Q: The surface this minibinder covers combines strands, loops and a helical face, on a HicB-like antitoxin domain-containing protein.

The target sequence is MAKYIYPAVFTPEGNGYFIDFPDFDACYTQGSDIADGITMAEDVLSLMLTHFEDEQREIPAASSIKSLSLTEDAFATYISCDTTVYRRRMNNTAVKKTLTIPSWLNDSAVAAGLNFSQVLQEALRQKLNIL

The starting binder is MSEEEQIEMVEEIVRLVLEEGRNDEEALEIFDELMKEFEKKVNSIAAVYYMHSRFIQLLEEGKISFDVFEEAIKAVKRLYKKVRAAQ

The predicted pose of the binder on its target:
């Protein structure tokens, strides 16, 4: 299950917010208002965690908001993300692959009216245990 | 130096890191050297955040590795804190 929740600290900055995740060294963003900030925080958290997953890095434990030391003008809220949802959104780009297969197999597949791209994608998803 | 000129410096840093960094170590060495000069001149929070946004974009486009991104973004966060403290 690739769902996470972490506290984010919102600090006023001009007419918007600087947003920082204290459990990560380099996970921060900004937002123009609270609603935009929550959206931006989810995106940067998802970006960070998908890369931690891909590199098999230790994922830090989430702090409690109650354990944070906040400046007078800051507040904290929990931000959730789902790395599965994020990966689907980011994997919308097709790439071309040049492949070689035996001619008898090619001819049979063409005669059967198979879509090579679709068949390949289905096979890859199954081998990777992806829907 | 205007905010617009500071943003142009960010684009030059990005260009040089991408064009002249042949591997992660070289990219970070180039970034670190250029950041030393940028730190002396920058006074716009917007320019610092522009740099942050550019490095996110580079990571998403696969133009830099996550290791390069992490080190660059740590430096940008330190710069943000310095520029904000001077406000």
């Amino acid at each position: 299950m690739a769902k996470y929740i972490y506290p984010a600290v919102f600090t006023p900055e001009g007419n918007g917010y600087f947003i920082d995740f204290p459990d990560f060294d380099a996970c921060y963003t900004q937002g123009s208002d609270i609603a935009d900030g929550i959206t931006m925080a989810e995106d940067v958290l998802s970006l960070m965690l998908t890369h931690f997953e891909d590199e098999q890095r230790e994922i830090p434990a989430a702090s409690s908001i109650k354990s944070l030391s906040l400046t007078e003008d800051a507040f904290a809220t929990y931000i959730s993300c789902d790395t599965t949802v994020y990966r689907r959104r980011m994997n919308n780009t097709a790439v071309k692959k040049t492949l070689t297969i035996p001619s008898w197999l090619n001819d049979s597949a063409v005669a059967a009216g198979l879509n090579f791209s679709q068949v390949l994608q289905e096979a890859l998803r199954q081998k990777l245990n992806i829907l | 130096m205007s905010e617009e000129e500071q943003i142009e410096m960010v684009e030059e840093i990005v260009r040089l890191v991408l064009e002249e960094g042949r591997n992660d170590e070289e990219a970070l060495e180039i970034f670190d050297e250029l950041m030393k000069e940028f730190e002396k001149k920058v006074n716009s929070i917007a320019a610092v955040y522009y740099m942050h946004s550019r490095f996110i974009q580079l990571l998403e486009e696969g133009k830099i590795s996550f290791d390069v991104f992490e080190e660059a973004i740590k430096a940008v966060k330190r710069l943000y804190k310095k520029v904000r403290a001077a406000q």

How do the two meet?

A: All structures and outcomes here come from a structure prediction model, with no measurement of binding behind them. The binder uses its third and fourth helices. At one end, its Leu59 and Phe66 rest against a target helix bearing Leu47, Met48, His51 and Phe52. In the middle, it covers the target's Asp25, Ala26 and Tyr28, and at the other end it reaches the target's Pro12, Glu13 and Phe18. Each round is compared with the parent sequence, the best design up to that point.

Q: What does Ile73Leu, in the binder's fourth helix, do?

A: It is predicted to diminish binding. Ile73 lies against the target's Ala26 and Tyr28, with a backbone hydrogen bond to Tyr28. With leucine, the binder sits differently and this position meets the target's Ile38 instead. Leucine branches farther from the backbone, which may fit poorly here. The parent sequence stays.

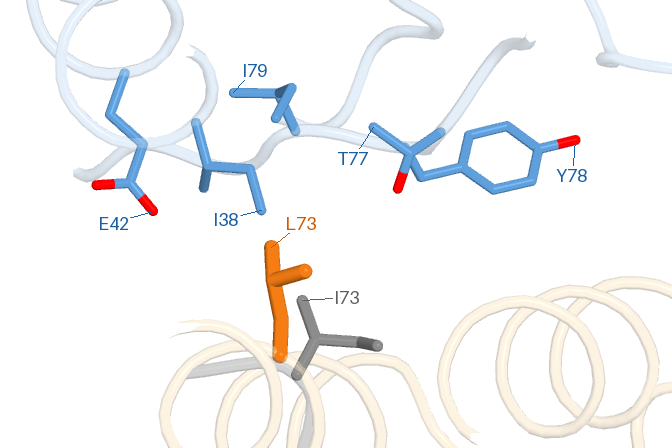
Ile73Leu near target Ile38, Glu42 and Tyr78, with the old binder overlaid on the new pose, the old side chain gray, the new one orange and target residues blue. Each close-up shows one of several predicted models, with close polar atoms joined by dashes; some don't hold up in repeat predictions, and the text doesn't count them.

Q: What about Arg84Asn, near the end of that helix?

A: The calculation strongly disfavors it. Arg84 donates a hydrogen bond to the backbone of target Pro12. Asparagine, shorter and uncharged, probably cannot span that gap, and it only grazes target Asp33 in an altered pose.

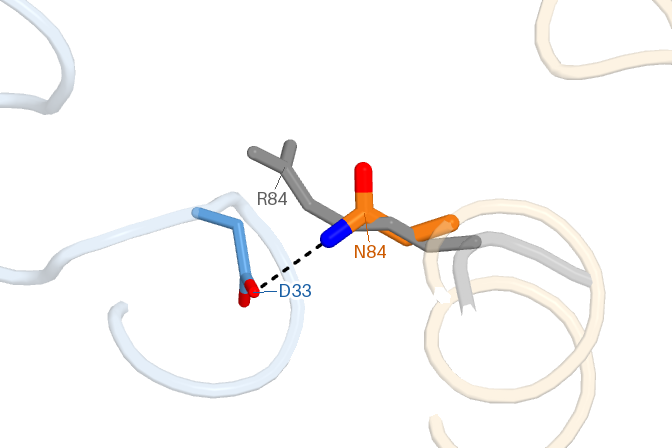
Arg84Asn beside target Asp33, with the old binder overlaid on the new pose.

Q: How does Glu70Asp + Arg84Gln fare?

A: The pair comes out behind in the prediction. Binder Glu70, also in the fourth helix, loses its salt bridge to target Arg57, and the bond to Pro12 goes too. In a new orientation, Asp70 hydrogen-bonds to target Ser80 while Gln84 brushes target Asp33 and Ile34. Neither substitution can be blamed alone.

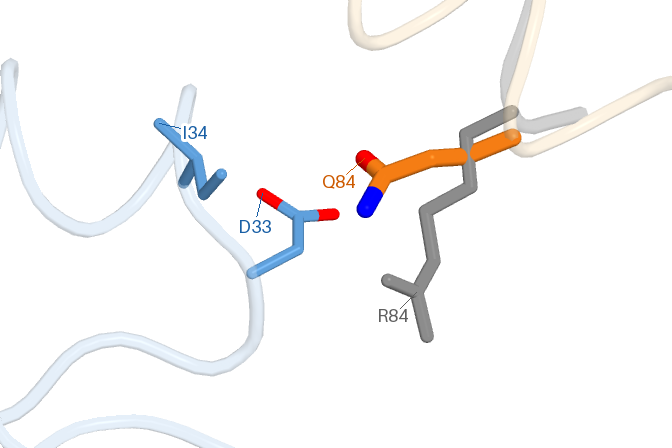
Arg84Gln with target Asp33 and Ile34, the old binder overlaid on the new pose.

Q: And Glu60Asp + Phe66Gln?

A: This is computed to be highly unfavorable. Binder Glu60, in the third helix, only skims target Leu47 and Tyr86, whereas Phe66, in the fourth, nestles among target Met48, His51, Phe52 and Arg57. The variant cannot be placed reliably on the target. Swapping an aromatic ring for a polar amide on this largely hydrophobic patch is the likelier cause, though it is not isolated.

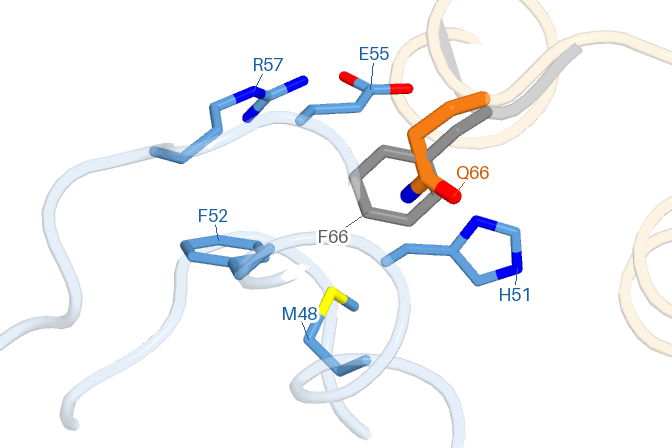
Phe66Gln overlaid on the earlier pose, among target Met48, His51, Phe52, Glu55 and Arg57.

Q: What happens with Glu70Asp + Arg84Gly?

A: Binding is predicted to diminish. The links to target Arg57 and Pro12 again disappear as the binder repositions. Asp70 bonds to target Ser80, and Gly84, which has no side chain and tends to loosen helices, makes no lasting contact. The starting design remains the parent sequence.

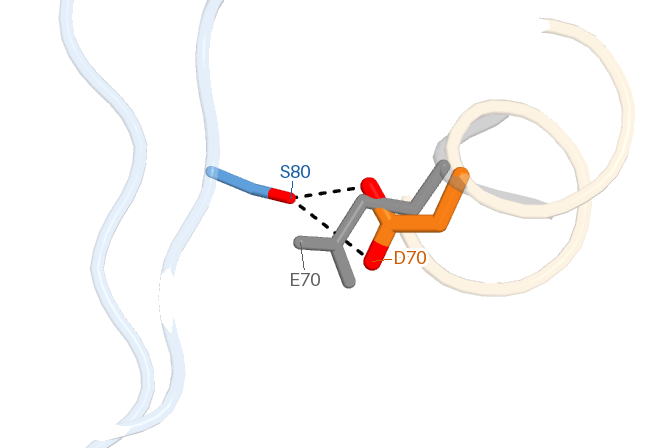
Glu70Asp with target Ser80, the old binder overlaid on the new pose.

Q: What of Asp67Glu + Lys74Met, both in the fourth helix?

A: The calculation favors this pair, and it becomes the parent sequence. Binder Asp67 forms a salt bridge with target Arg57 but also sits near the like-charged Glu55, while Glu67 engages neither. Met74 gives up the lysine's salt bridge to target Asp25 yet still lies against Asp25 and Ala26, and binder Arg84 gains contact with target Glu13. Less repulsion or better nonpolar packing could explain the gain, but the two are not separated.

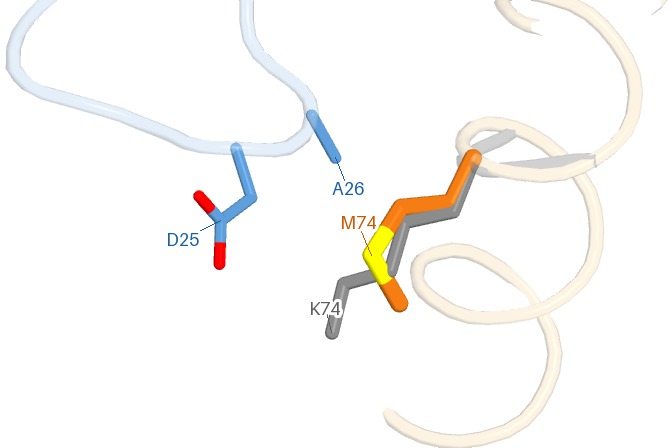
Lys74Met beside target Asp25 and Ala26.

Q: How about Glu70Asp + Tyr80His?

A: The prediction is essentially unchanged, so the parent sequence stays. Asp70 keeps the salt bridge to target Arg57. His80, in the fourth helix, hydrogen-bonds to target Glu13 and leans on Glu13 and Phe18, just as tyrosine does. Backbone bonds from binder Ile73 and Lys77 to target Tyr28 drop out, while Lys77 gains a bond to the backbone of target Asp25. Both replacements seem to preserve the chemistry that matters.

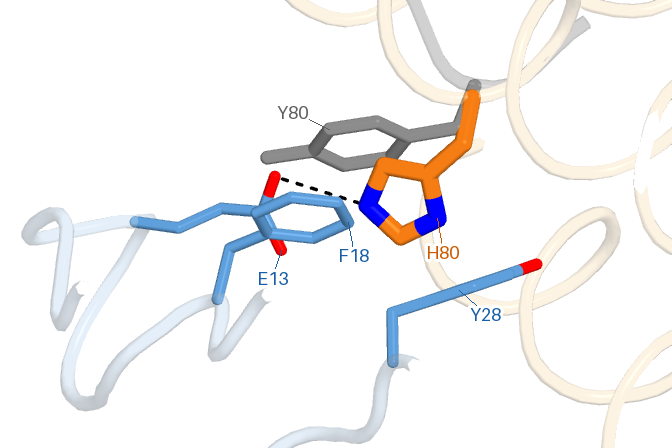
Tyr80His with target Glu13, Phe18 and Tyr28.

Q: What does Ile45Ala, in the third helix, do?

A: It comes out about level and is not carried forward. Ile45 only grazes target Glu13, so little seems lost when alanine makes no stable contact. Binder Tyr80 picks up a hydrogen bond to target Gln30, without evident benefit.

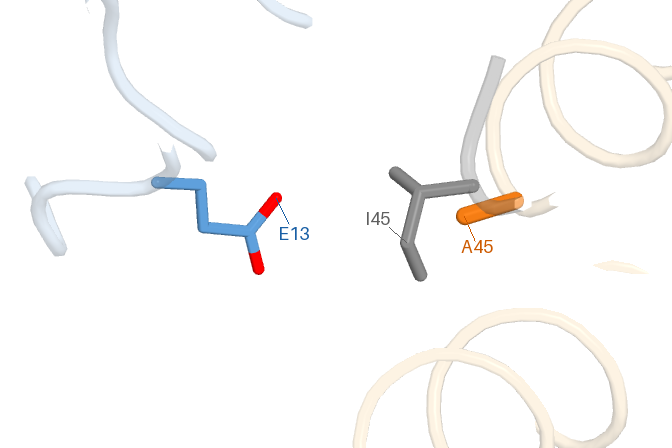
Ile45Ala near target Glu13.

Q: And Phe66Trp?

A: It falls far behind in the prediction. In the parent sequence, Phe66 touches target Met48, His51, Phe52 and Glu55. Tryptophan keeps the first two and adds a hydrogen bond to His51, but loses the others, and binder Leu59 comes away from His51. The larger ring presumably cannot settle into the same space.

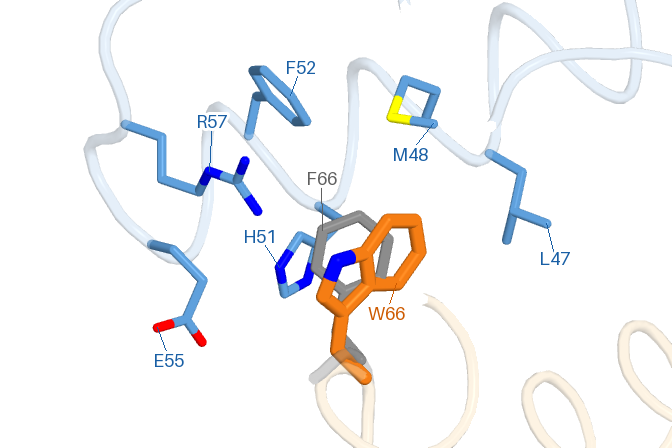
Phe66Trp among target Leu47, Met48, His51, Phe52, Glu55 and Arg57.

Q: What is the effect of Met74Ser?

A: It is predicted to diminish binding sharply. Methionine lies across target Asp25 and Ala26, whereas serine holds on to nothing and the binder adopts another pose. Lysine and methionine both offer a long stretch of nonpolar atoms, which suggests that reach matters more here than charge.

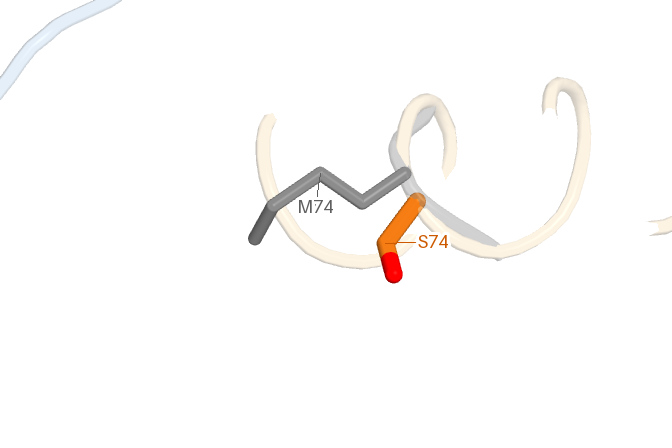
Met74Ser, with the old binder overlaid on the new pose.

Q: How does Tyr49Leu, in the third helix, fare?

A: It is predicted to boost binding and joins the parent sequence. Tyr49 rests on target Thr29 and Gln30 and hydrogen-bonds to both. Leucine gives up those bonds and settles against target Phe18 and Gln30. Binder Lys77 also gains a bond to the backbone of target Asp25, while Met74 loses touch with that residue. Hydrophobic contact with Phe18 may be worth more than polar bonds that compete with water.

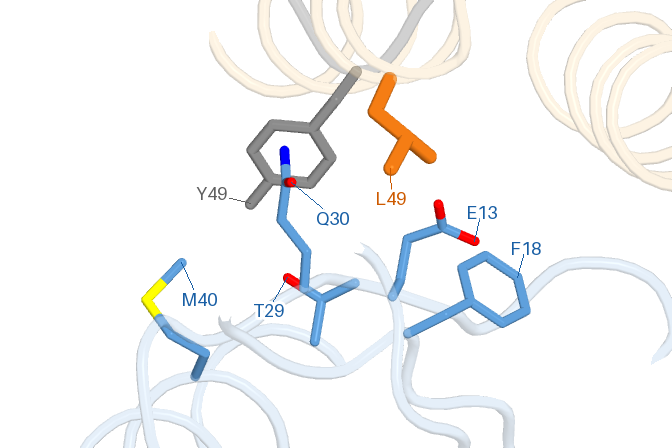
Tyr49Leu with target Glu13, Phe18, Thr29, Gln30 and Met40.

Q: What about Arg84Gln on its own?

A: The result is computed to be very unfavorable. Arg84 by now has a salt bridge to target Glu13 as well as its bond to the Pro12 backbone. Glutamine makes neither and lands on target Asp33 in a different pose. Asparagine, glycine and glutamine all lack arginine's length and charge, a plausible reason why every design carrying one moves.

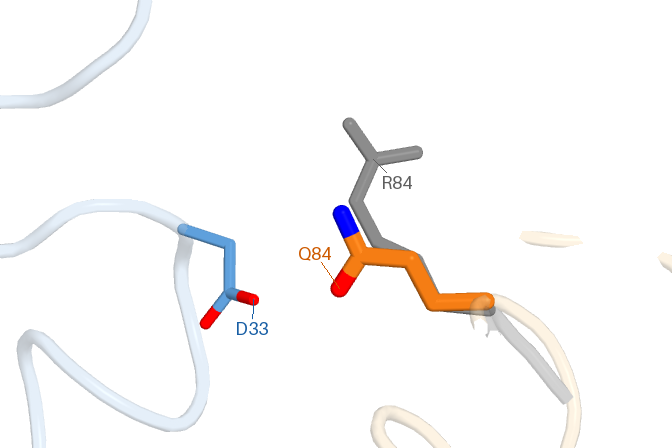
Arg84Gln beside target Asp33, with the old binder overlaid on the new pose.

Q: And Ile45Glu + Tyr80Asn?

A: The calculation disfavors this pair by a wide margin. Ile45, which now rests on target Glu13, gives way to a negative charge beside that acidic residue. Asn80 loses the tyrosine's hydrogen bond and only skims target Glu13 and Phe18, and binder Leu49 also loses Phe18. Repulsion and the missing ring may both contribute.

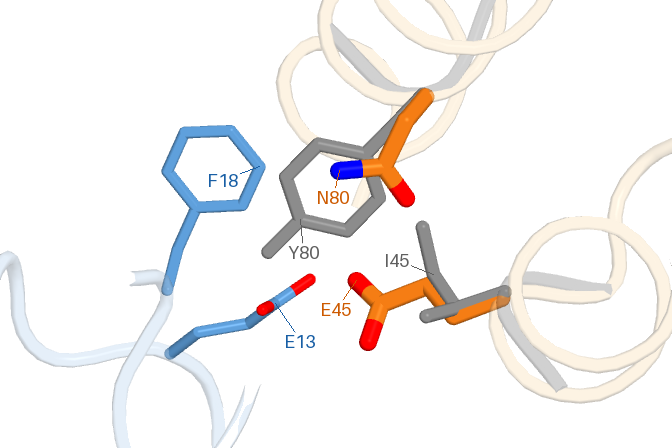
Tyr80Asn and Ile45Glu near target Glu13 and Phe18, with the old binder overlaid on the new pose.

Q: What does Ile73Leu do in the current parent sequence?

A: It comes out far behind in the prediction. The binder shifts, and Leu73 trades the contacts with target Ala26 and Tyr28 for a glancing one with target Tyr78. Binder Phe66, Met74 and Lys77 each lose a contact too. Leucine's shape again appears awkward here.

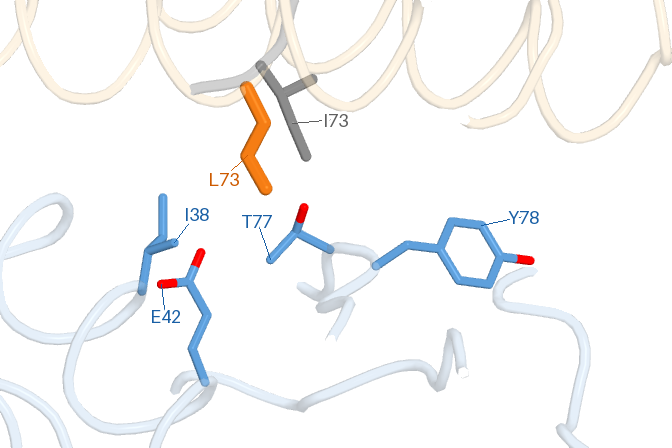
Ile73Leu near target Ile38, Glu42, Thr77 and Tyr78, with the old binder overlaid on the new pose.

Q: How about His52Val, in the third helix?

A: A large drop in binding is predicted. Binder His52 hydrogen-bonds to the backbone of target Tyr28 and lies against Tyr28 and Thr29. Valine still touches Tyr28, but its side chain cannot hydrogen-bond. Despite some new contacts nearby, binder Lys77 and Arg84 lose their bonds to the target's backbone, so the histidine may help align the wider interface.

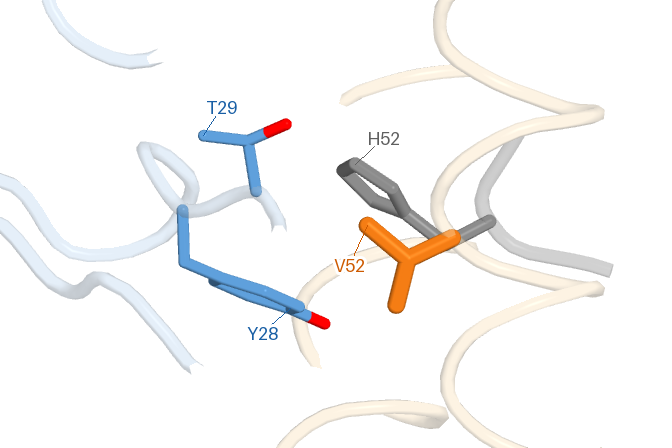
His52Val with target Tyr28 and Thr29.

Q: And Ile73Ala?

A: This is computed to be favorable and is carried forward. Alanine keeps the contacts with target Ala26 and Tyr28, including the backbone hydrogen bond. Binder His52 gains another bond to Tyr28, Glu60 meets target Leu47, and Glu70 meets Ala26, although His52 leaves target Thr29 and Met74 leaves Ala26. Together with the leucine results, this suggests a tight spot where a small, helix-friendly residue lets its neighbors close in.

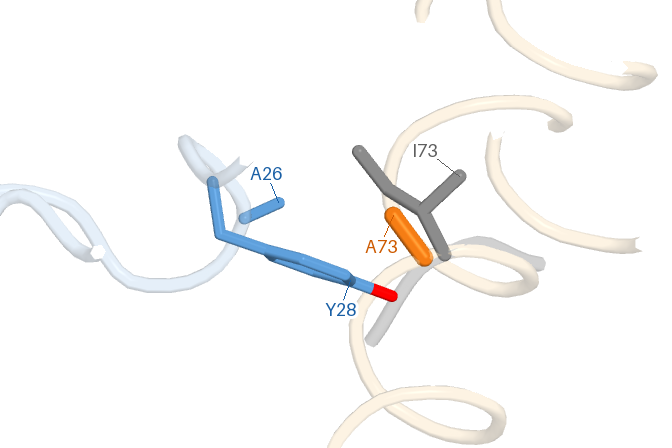
Ile73Ala against target Ala26 and Tyr28.

Q: Which design is best overall?

A: The one with Tyr49Leu + Asp67Glu + Ile73Ala + Lys74Met. It comes out far ahead of the start in the prediction, with a confidently modelled interface.

Its sequence is MSEEEQIEMVEEIVRLVLEEGRNDEEALEIFDELMKEFEKKVNSIAAVLYMHSRFIQLLEEGKISFEVFEEAAMAVKRLYKKVRAAQ

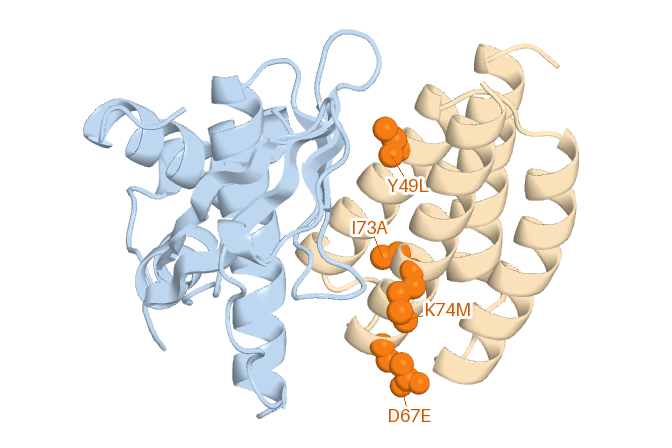
The whole final complex, with the target pale blue, the binder pale orange and side chains that differ from the start as orange spheres.

Q: What does this target want from a binder?

A: On the target's helix, the predictions favor phenylalanine at binder position 66, with Leu59 alongside and an acid at 70 facing target Arg57. Around target Tyr28, they favor hydrogen-bonding histidine at 52, small alanine at 73 and a long side chain such as methionine at 74. Binder Lys77, never varied, pairs with target Asp20. Near target Glu13 and Phe18, they favor leucine at 49, a hydrogen-bonding ring at 80 and arginine at 84.

They disfavor tryptophan at 66, leucine at 73, serine at 74, valine at 52 and shorter, neutral residues at 84. On evidence from paired substitutions only, they also argue against glutamine at 66, asparagine at 80 and an acid at 45 beside target Glu13.